# Reading a nanobody interface through its substitutions

The target is a DUF4878 domain-containing protein from a Thermoleophilaceae bacterium, possibly just one domain of it: MEGAREAAEGYVQALKDGDGETACELLTRGAVDELEDRTRTDCADSLGALFGAVEGASEDLERLEVTDVNVAGRVATATISGGPGGRVTKELAKEGEEWRLTSPIGG

The starting binder is a 115-residue nanobody: EVQLVESGGGLVQAGESLRLSCAASGSSLEDAVAGWYRQPPGKQREGVAAIDYRDYTIYAESVKGRFAISKANAKNTVYLQMNSLRPEDTAVYYCKVFLRGREYWGQGTQVTVSS

The predicted pose of the binder on its target:
């Protein structure tokens, strides 16, 4: 539970910071591969281009928070609220000993 | 080479609306991150809105609820709908596209809002 929550919270904080590199480190390999295949662009650059596009605009992003995390074995869900898209639920999976999101918010 | 052509700028009175268009050629915008930026007189250029290939949008707080970014992939065009315009929205508006690791910019279109 703590590991999955920390990963979801770290991802949200990376988005708030416009830090595409840190955000991509918190995605599963499959999520990174899919994003890079679609955009034909490095994962960090793609996420950075969106979340870094609007300087000082991040009051919507500042409201993002992880409100609920449920763990079942090597998978988890995290509910993220407060953002431009409203409430969303993201899936996480354990890769080795690290929890990572199986799909990005945006990008 | 990707080329971007903005249109739709002009002079309007406060409270009115404008719709800016950014038509792209040379490549599809389907997989791009697209955005609108503006440079007010005497100020630095600032981001206004952005949209990605999954249609996730972000907005500057000053325009949230008044402006809407959208993308029409069939027309290879990005739009900015600007409602309830205010004098402080006066600026040159630029379209930017990030595609395949590169940034592309339009030439800008002037929007002037009089009281």
């Amino acid at each position: 539970m703590e590991g999955a929550r920390e990963a979801a919270e770290g991802y949200v904080q990376a988005l708030k910071d416009g830090d595409g590199e840190t955000a991509c480190e918190l995605l599963t390999r499959g999520a990174v591969d899919e994003l890079e295949d679609r955009t034909r662009t490095d994962c960090a650059d793609s996420l950075g281009a969106l979340f870094g596009a609007v300087e000082g605009a991040s009051e919507d992003l500042e409201r993002l928070e992880v409100t609920d995390v449920n763990v079942a074995g090597r998978v988890a869900t995290a509910t993220i609220s407060g953002g431009p898209g409203g409430r969303v639920t993201k899936e996480l999976a354990k890769e080795g000993e690290e929890w990572r999101l199986t799909s990005p918010i945006g990008g | 080479e990707v080329q971007l052509v903005e249109s739709g700028g002009g002079l309007v009175q406060a409270g009115e609306s404008l719709r800016l268009s950014c038509a792209a050629s040379g490549s599809s915008l389907e997989d791009a991150v697209a955005g609108w930026y503006r440079q007010p007189p005497g100020k630095q250029r600032e981001g206004v809105a952005a949209i990605d290939y999954r249609d996730y949008t972000i907005y500057a707080e000053s325009v949230k609820g008044r402006f809407a970014i959208s993308k029409a992939n069939a027309k290879n065009t990005v739009y900015l709908q600007m409602n309830s315009l205010r004098p402080e929205d006066t600026a040159v508006y630029y379209c930017k596209v990030f595609l395949r690791g590169r940034e592309y910019w339009g030439q800008g279109t002037q929007v002037t809002v009089s009281s």

The site combines helices and loops. The target's helical Ala49, Leu50 and Phe51 offer a nonpolar surface, with Arg38, Thr39 and Thr41 to one side and the loop from Pro104 to Gly107 nearby. The binder meets it with all three CDR loops and some framework residues. Numbering runs sequentially along each chain, without an antibody scheme.

None of these binders has been made or assayed, so every structure and outcome is a prediction. Each round is compared with the baseline, the best design up to that point.

## Round 1: E30K

What happens when the charge at binder Glu30, in CDR1, is reversed?

Result: E30K ranks about the same and is set aside. The glutamate's salt bridge to target Arg38 disappears, and lysine finds no lasting partner. Binder Arg54 gains a hydrogen bond to the backbone of target Pro104. The salt bridge appears dispensable, as exposed ion pairs often are.

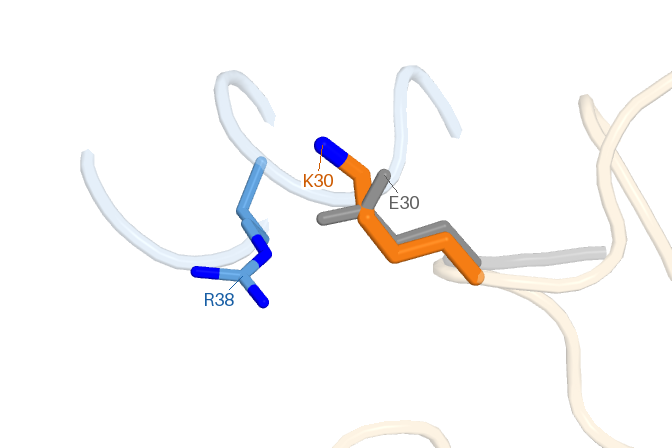
E30K beside target Arg38, with the old side chain gray, the new one orange and target residues blue. These views use one predicted model apiece and draw its polar contacts as dashes; a bond that most other predictions lack is treated as absent in the text.

## Round 2: I58V

How does shortening binder Ile58, in CDR2, by one carbon affect the design?

Result: The ranking holds level, and isoleucine stays. Valine still rests on target Leu50 and Val54 and also meets Phe51, while binder Tyr53 loses its hydrogen bond to the backbone of target Gly107. Either branched hydrocarbon seems to suit this nonpolar surface.

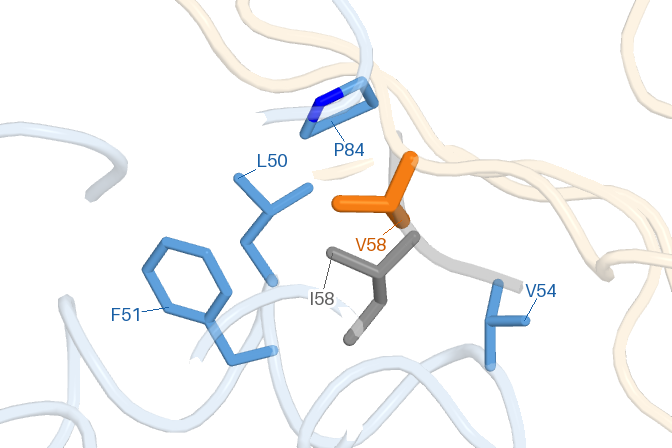
I58V with target Leu50, Phe51 and Val54.

## Round 3: Y56L

What if leucine replaces the ring of binder Tyr56, in CDR2?

Result: Y56L ranks alongside the baseline and is not kept. Leucine preserves contact with target Leu50, Phe51 and Pro84 but gives up Ile105 and Gly106. Covering the first group with something hydrophobic may be enough.

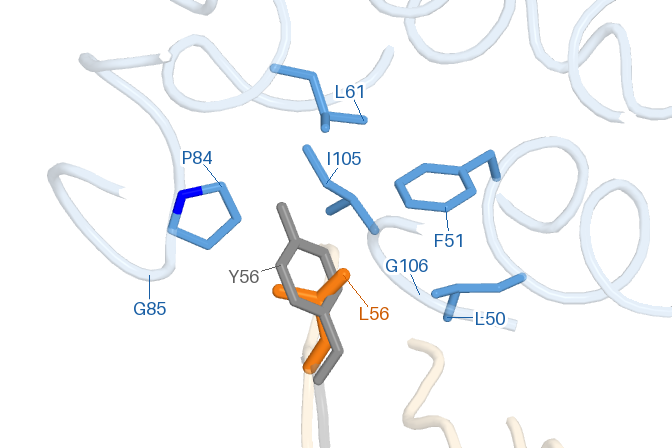
Y56L with target Leu50, Phe51, Pro84, Ile105 and Gly106.

## Round 4: A50Y and R54V

In CDR2, how does the binder fare with a larger residue at 50 and a smaller, uncharged one at 54?

Result: The pair ranks far lower, with no reliable binding arrangement predicted. In the baseline, binder Ala50 only grazes target Leu50, Ala53 and Val54, and binder Arg54 brushes Ser103, Pro104 and Gly106. Tyrosine might crowd the helix, but the two substitutions cannot be judged separately.

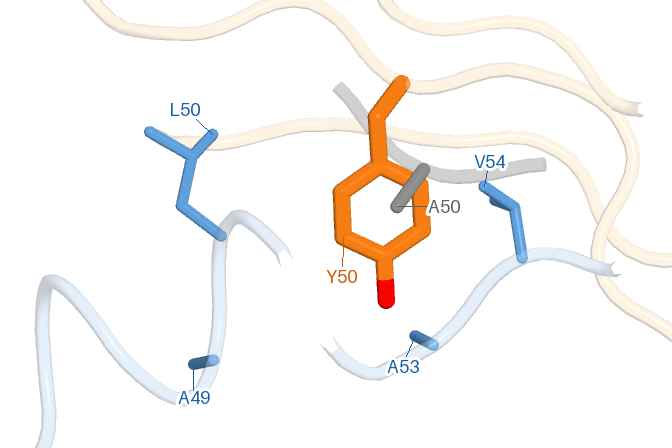
A50Y with target Ala49, Leu50, Ala53 and Val54.

## Round 5: D52Y and Y53W

What follows from enlarging two adjacent CDR2 residues?

Result: This variant ranks much worse, and its placement on the target is uncertain. Binder Asp52 ordinarily lies against target Leu50, Gly106 and Gly107, while Tyr53 reaches Leu35, Arg38, Thr39 and Gly107. Both hydrogen-bond to the Gly107 backbone. Bigger rings could disrupt this close fit, though either substitution might be responsible.

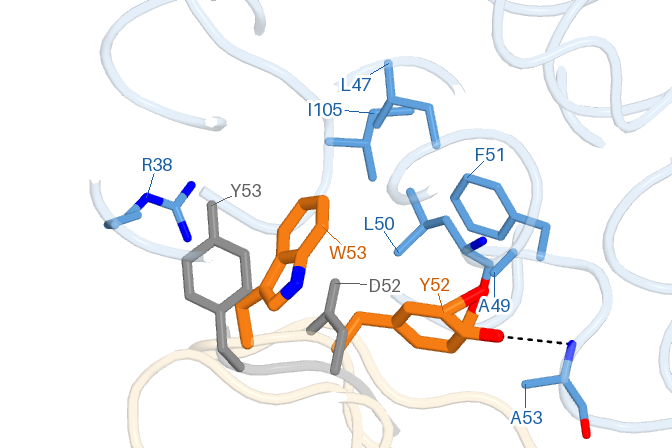
D52Y and Y53W with target Arg38, Leu50, Phe51 and Ile105.

## Round 6: D52K

And if binder Asp52 alone changes, to lysine?

Result: D52K ranks far below the baseline, again without a dependable pose. Here the loss belongs to position 52. A long, positive side chain probably cannot reproduce the compact aspartate's fit against target Leu50 or its hydrogen bond to Gly107.

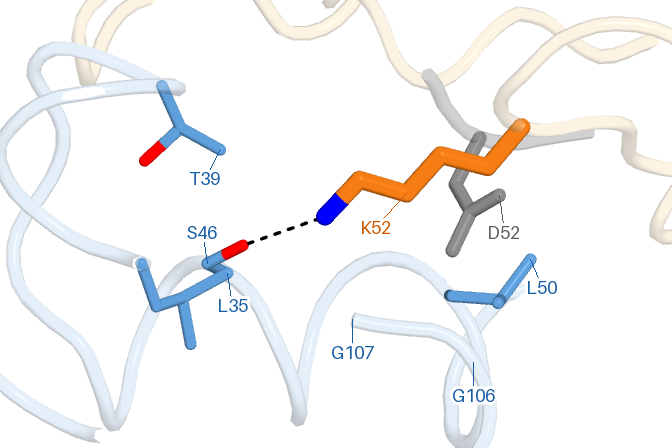
D52K with target Leu50, Gly106 and Gly107.

## Round 7: F98Y

What does adding a hydroxyl to binder Phe98, in CDR3, do?

Result: The ranking hardly moves, so phenylalanine remains. Both rings lie on target Thr41, Asp45 and Ala49, and the hydroxyl finds no new partner. Binder Tyr53 loses its hydrogen bond to target Gly107, as in round 2, suggesting that this bond matters little.

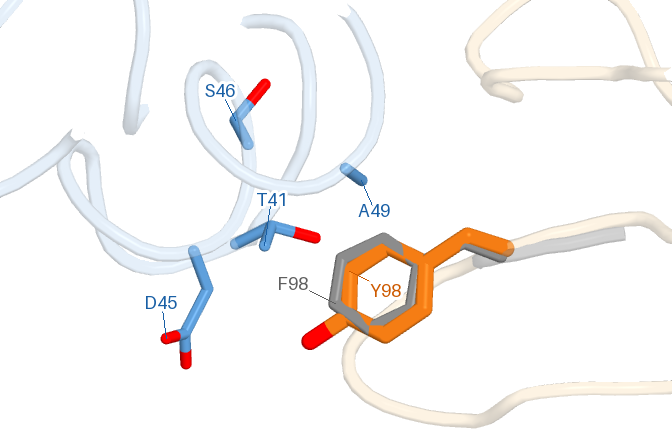
F98Y with target Thr41, Asp45 and Ala49.

## Round 8: D31S and D52H

How does the design respond when binder Asp31, in CDR1, becomes serine and Asp52 becomes histidine?

Result: Together they rank far worse, and the complex cannot be modelled with confidence. The substitutions remove the charge that pairs Asp31 with target Arg38 and put a ring beside target Gly107. Round 6 makes position 52 a suspect, but serine's share is unknown.

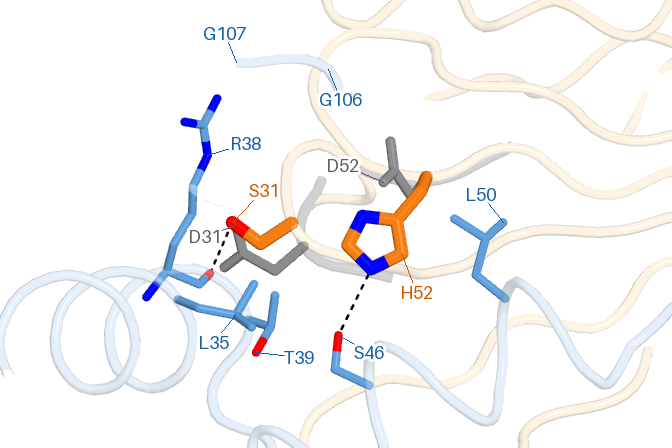
D31S and D52H with target Arg38, Leu50, Gly106 and Gly107.

## Round 9: R54Y

What does tyrosine do in place of the lightly engaged binder Arg54?

Result: R54Y ranks lower and is dropped. The ring settles against target Pro104, Gly106 and Gly107, but binder Asp52 loses contact with Gly106 and binder Tyr53 loses its bond to Gly107. Binder Lys64 also stops packing against target Asp60. The added contact may come at the expense of how the rest of the binder sits.

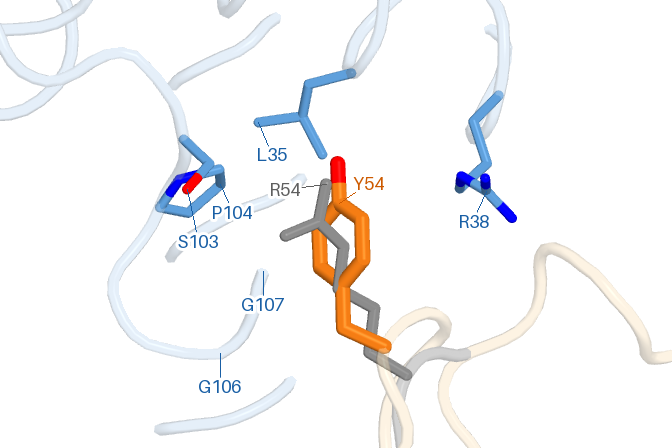
R54Y with target Pro104, Gly106 and Gly107.

## Round 10: D31F

What happens when binder Asp31 trades its charge for an aromatic ring?

Result: D31F ranks higher and becomes the baseline. Phenylalanine stays against target Arg38, although the salt bridges from both binder Asp31 and Glu30 are gone. Arginine offers a flat, charged tip and a hydrocarbon stalk, and a ring may exploit these better than a carboxylate that must shed water to pair with it.

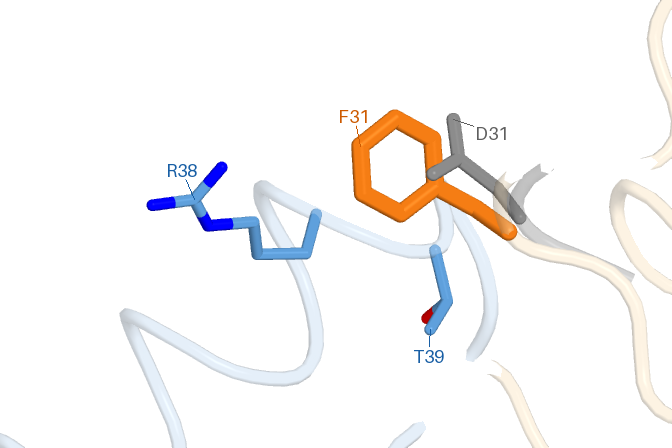
D31F with target Arg38 and Thr39.

## Round 11: Y53L and Y56W

What if one of the binder's CDR2 tyrosines shrinks while the other grows?

Result: The combination ranks worse, leaving the baseline unchanged. Leu53 keeps target Gly107 but lets go of Arg38 and Thr39. Trp56 retains tyrosine's partners and adds target Leu61 and Leu64. Binder Arg54 also comes near target Arg38, a potentially repulsive pairing. The pair does not reveal which change costs more.

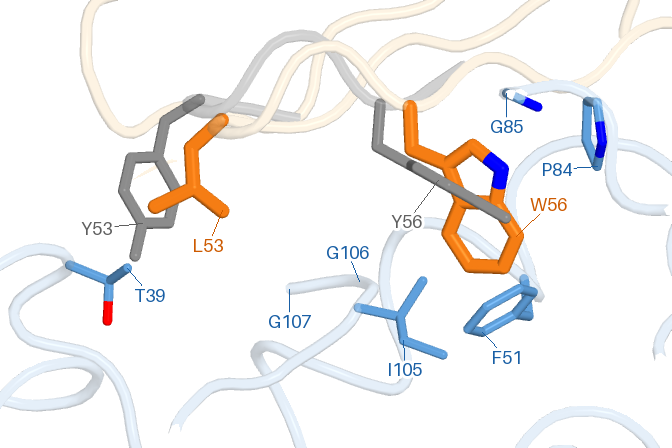
Y53L and Y56W with target Thr39, Phe51, Pro84, Ile105 and Gly107.

## Round 12: Y59Q

How does glutamine compare with binder Tyr59, at the end of CDR2?

Result: Y59Q ranks level with the baseline and is not adopted. The hydrogen bond to target Ser58 survives, as one might expect of a bond made by the binder's backbone. Binder Tyr53 picks up target Leu35, with no evident benefit.

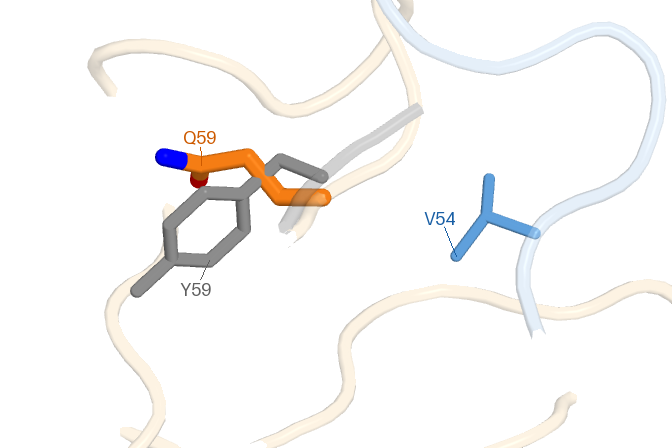
Y59Q near target Val54.

## Round 13: Y59I and F98L

What comes of replacing the rings at binder positions 59 and 98 with aliphatic side chains?

Result: This pair ranks far higher, and both substitutions enter the baseline. Leu98 covers the same target residues as phenylalanine: Thr41, Asp45 and Ala49. Ile59 only skims target Val54 and Ser58, without the earlier hydrogen bond, and binder Tyr37 loses its bond to the backbone of target Ala53. These contacts do not explain the gain, and neither substitution can claim it alone.

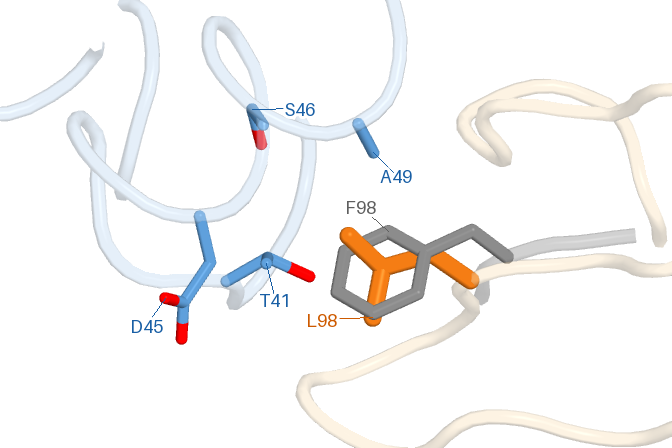
F98L with target Thr41, Asp45 and Ala49.

## Round 14: Y56W

How does tryptophan at binder position 56 fare on its own?

Result: It ranks lower, so tyrosine stays. Both residues touch target Leu50, Phe51, Pro84, Ile105 and Gly106, leaving no obvious cause in the contacts. Since the smaller leucine is tolerated in round 3, the double ring may simply be too bulky.

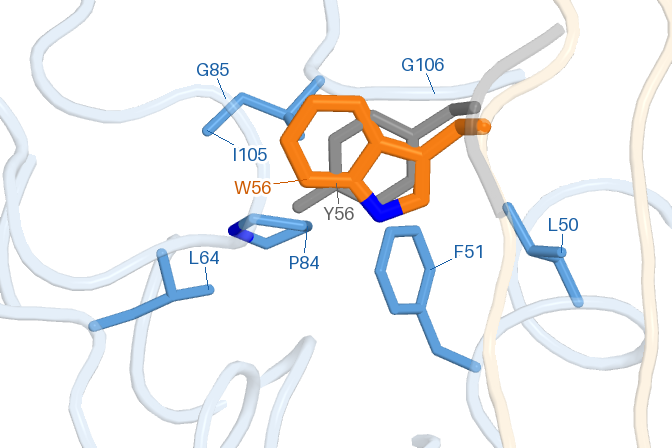
Y56W with target Leu50, Phe51, Pro84, Ile105 and Gly106.

## Round 15: D52H and R54S

What happens when histidine at binder position 52 is paired with serine at 54?

Result: The design ranks much lower and is discarded. His52 keeps target Leu50 but loses Gly106 and Gly107, including the hydrogen bond. Ser54 exchanges arginine's contact with target Pro104 for a bond to the Gly106 backbone, and binder Tyr56 slips off Leu50. Though not isolated here, the loss of aspartate fits the earlier pattern.

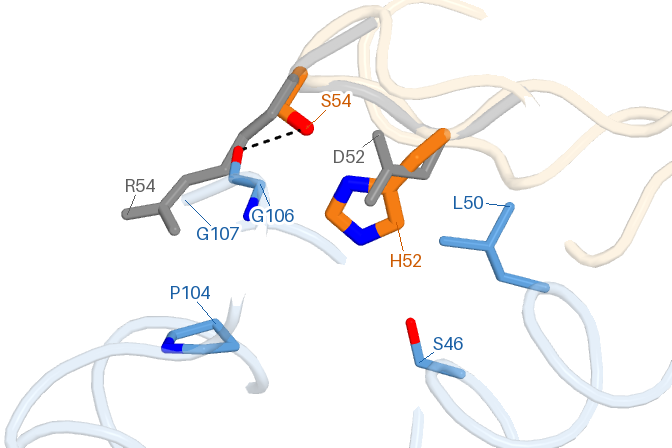
D52H and R54S with target Leu50, Pro104, Gly106 and Gly107.

## Round 16: F31Q and Y56P

What is the effect of glutamine at binder position 31 together with proline at 56?

Result: The variant ranks far worse, with no trustworthy pose. It gives up one ring against target Arg38 and Thr39 and another on the patch around Phe51. Proline may also distort CDR2 by restricting its backbone, but these effects cannot be separated.

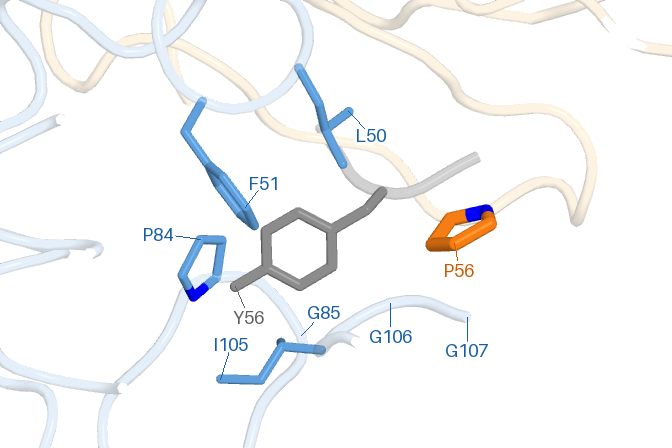
Y56P with target Leu50, Phe51, Pro84 and Ile105.

## Round 17: F31Y

What changes when binder Phe31 gains a hydroxyl?

Result: F31Y ranks much the same, and phenylalanine is retained. Either residue lies against target Arg38 and Thr39, which suggests that the ring is the useful feature.

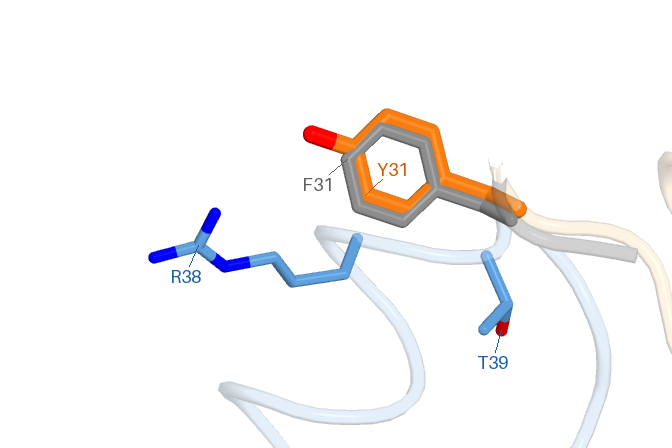
F31Y with target Arg38 and Thr39.

## Round 18: I58N

How does asparagine, similar in size but polar, serve in place of binder Ile58?

Result: I58N ranks far lower, and the prediction finds no convincing placement. In the baseline, isoleucine sits on target Leu50, Phe51 and Val54, whose side chains offer an amide no hydrogen bonds. Given that valine is tolerated, hydrophobic character seems to matter more than exact length.

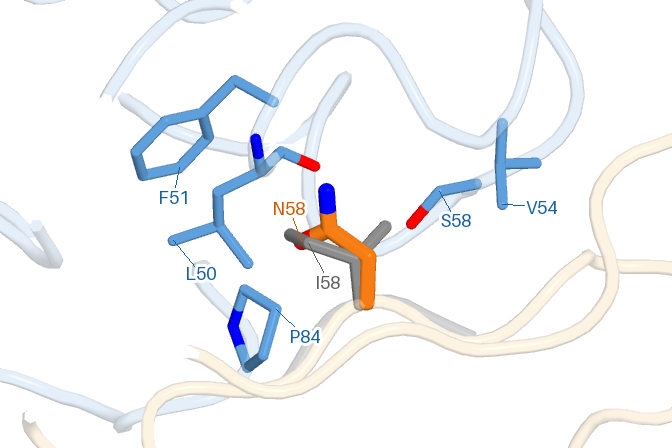
I58N, laid onto the earlier design's pose, with target Leu50, Phe51 and Val54.

## Round 19: L98I

What if binder Leu98 becomes its isomer, isoleucine?

Result: L98I ranks worse, so leucine stays. Isoleucine loses target Asp45 and makes only glancing contact with Thr41 and Ala49. A new backbone hydrogen bond between binder Gly101 and target Arg40 does not compensate. Leucine, phenylalanine and tyrosine all branch farther from the backbone, which may help them reach this surface.

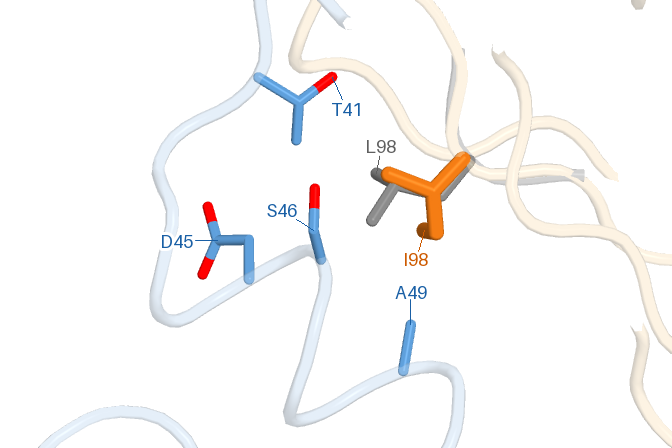
L98I with target Thr41, Asp45 and Ala49.

## The final design

The best design overall is the one from round 13, carrying D31F, Y59I and F98L: EVQLVESGGGLVQAGESLRLSCAASGSSLEFAVAGWYRQPPGKQREGVAAIDYRDYTIIAESVKGRFAISKANAKNTVYLQMNSLRPEDTAVYYCKVLLRGREYWGQGTQVTVSS

It ranks far higher than the starting nanobody, and its interface is predicted with confidence.

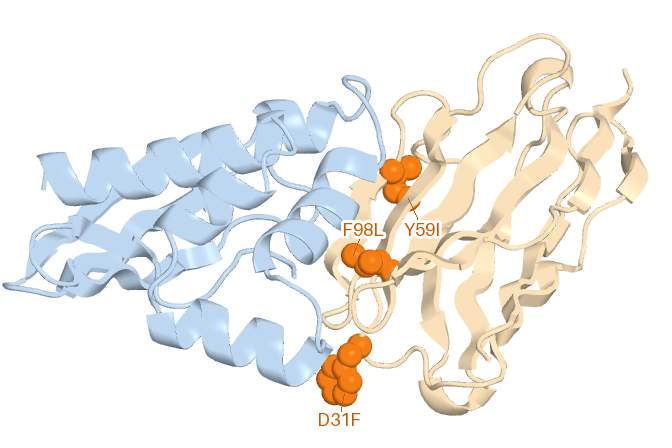
The final complex, with the target pale blue, the binder pale orange and side chains that differ from the start as orange spheres.

## What this target wants from a binder

The predictions favor hydrophobic cover for target Leu50, Phe51 and Val54: isoleucine or valine at binder position 58, and tyrosine or leucine at 56. They also favor aspartate at binder position 52, hydrogen-bonded to the backbone of target Gly107. Every variant that replaces it ranks far lower, though only lysine is tried alone.

Against target Arg38, phenylalanine or tyrosine at binder position 31 is preferred to the original salt bridge. Leucine at 98, lying across target Thr41, Asp45 and Ala49, is favored together with isoleucine at 59. Binder Val33, Tyr53, Arg100 and Gly101 also contribute contacts, but none is varied alone.

The predictions argue against polar asparagine at 58, tryptophan at 56, tyrosine at 54 and isoleucine at 98. On this surface, a side chain's shape and chemical match appear to be better guides than the extra contacts it makes.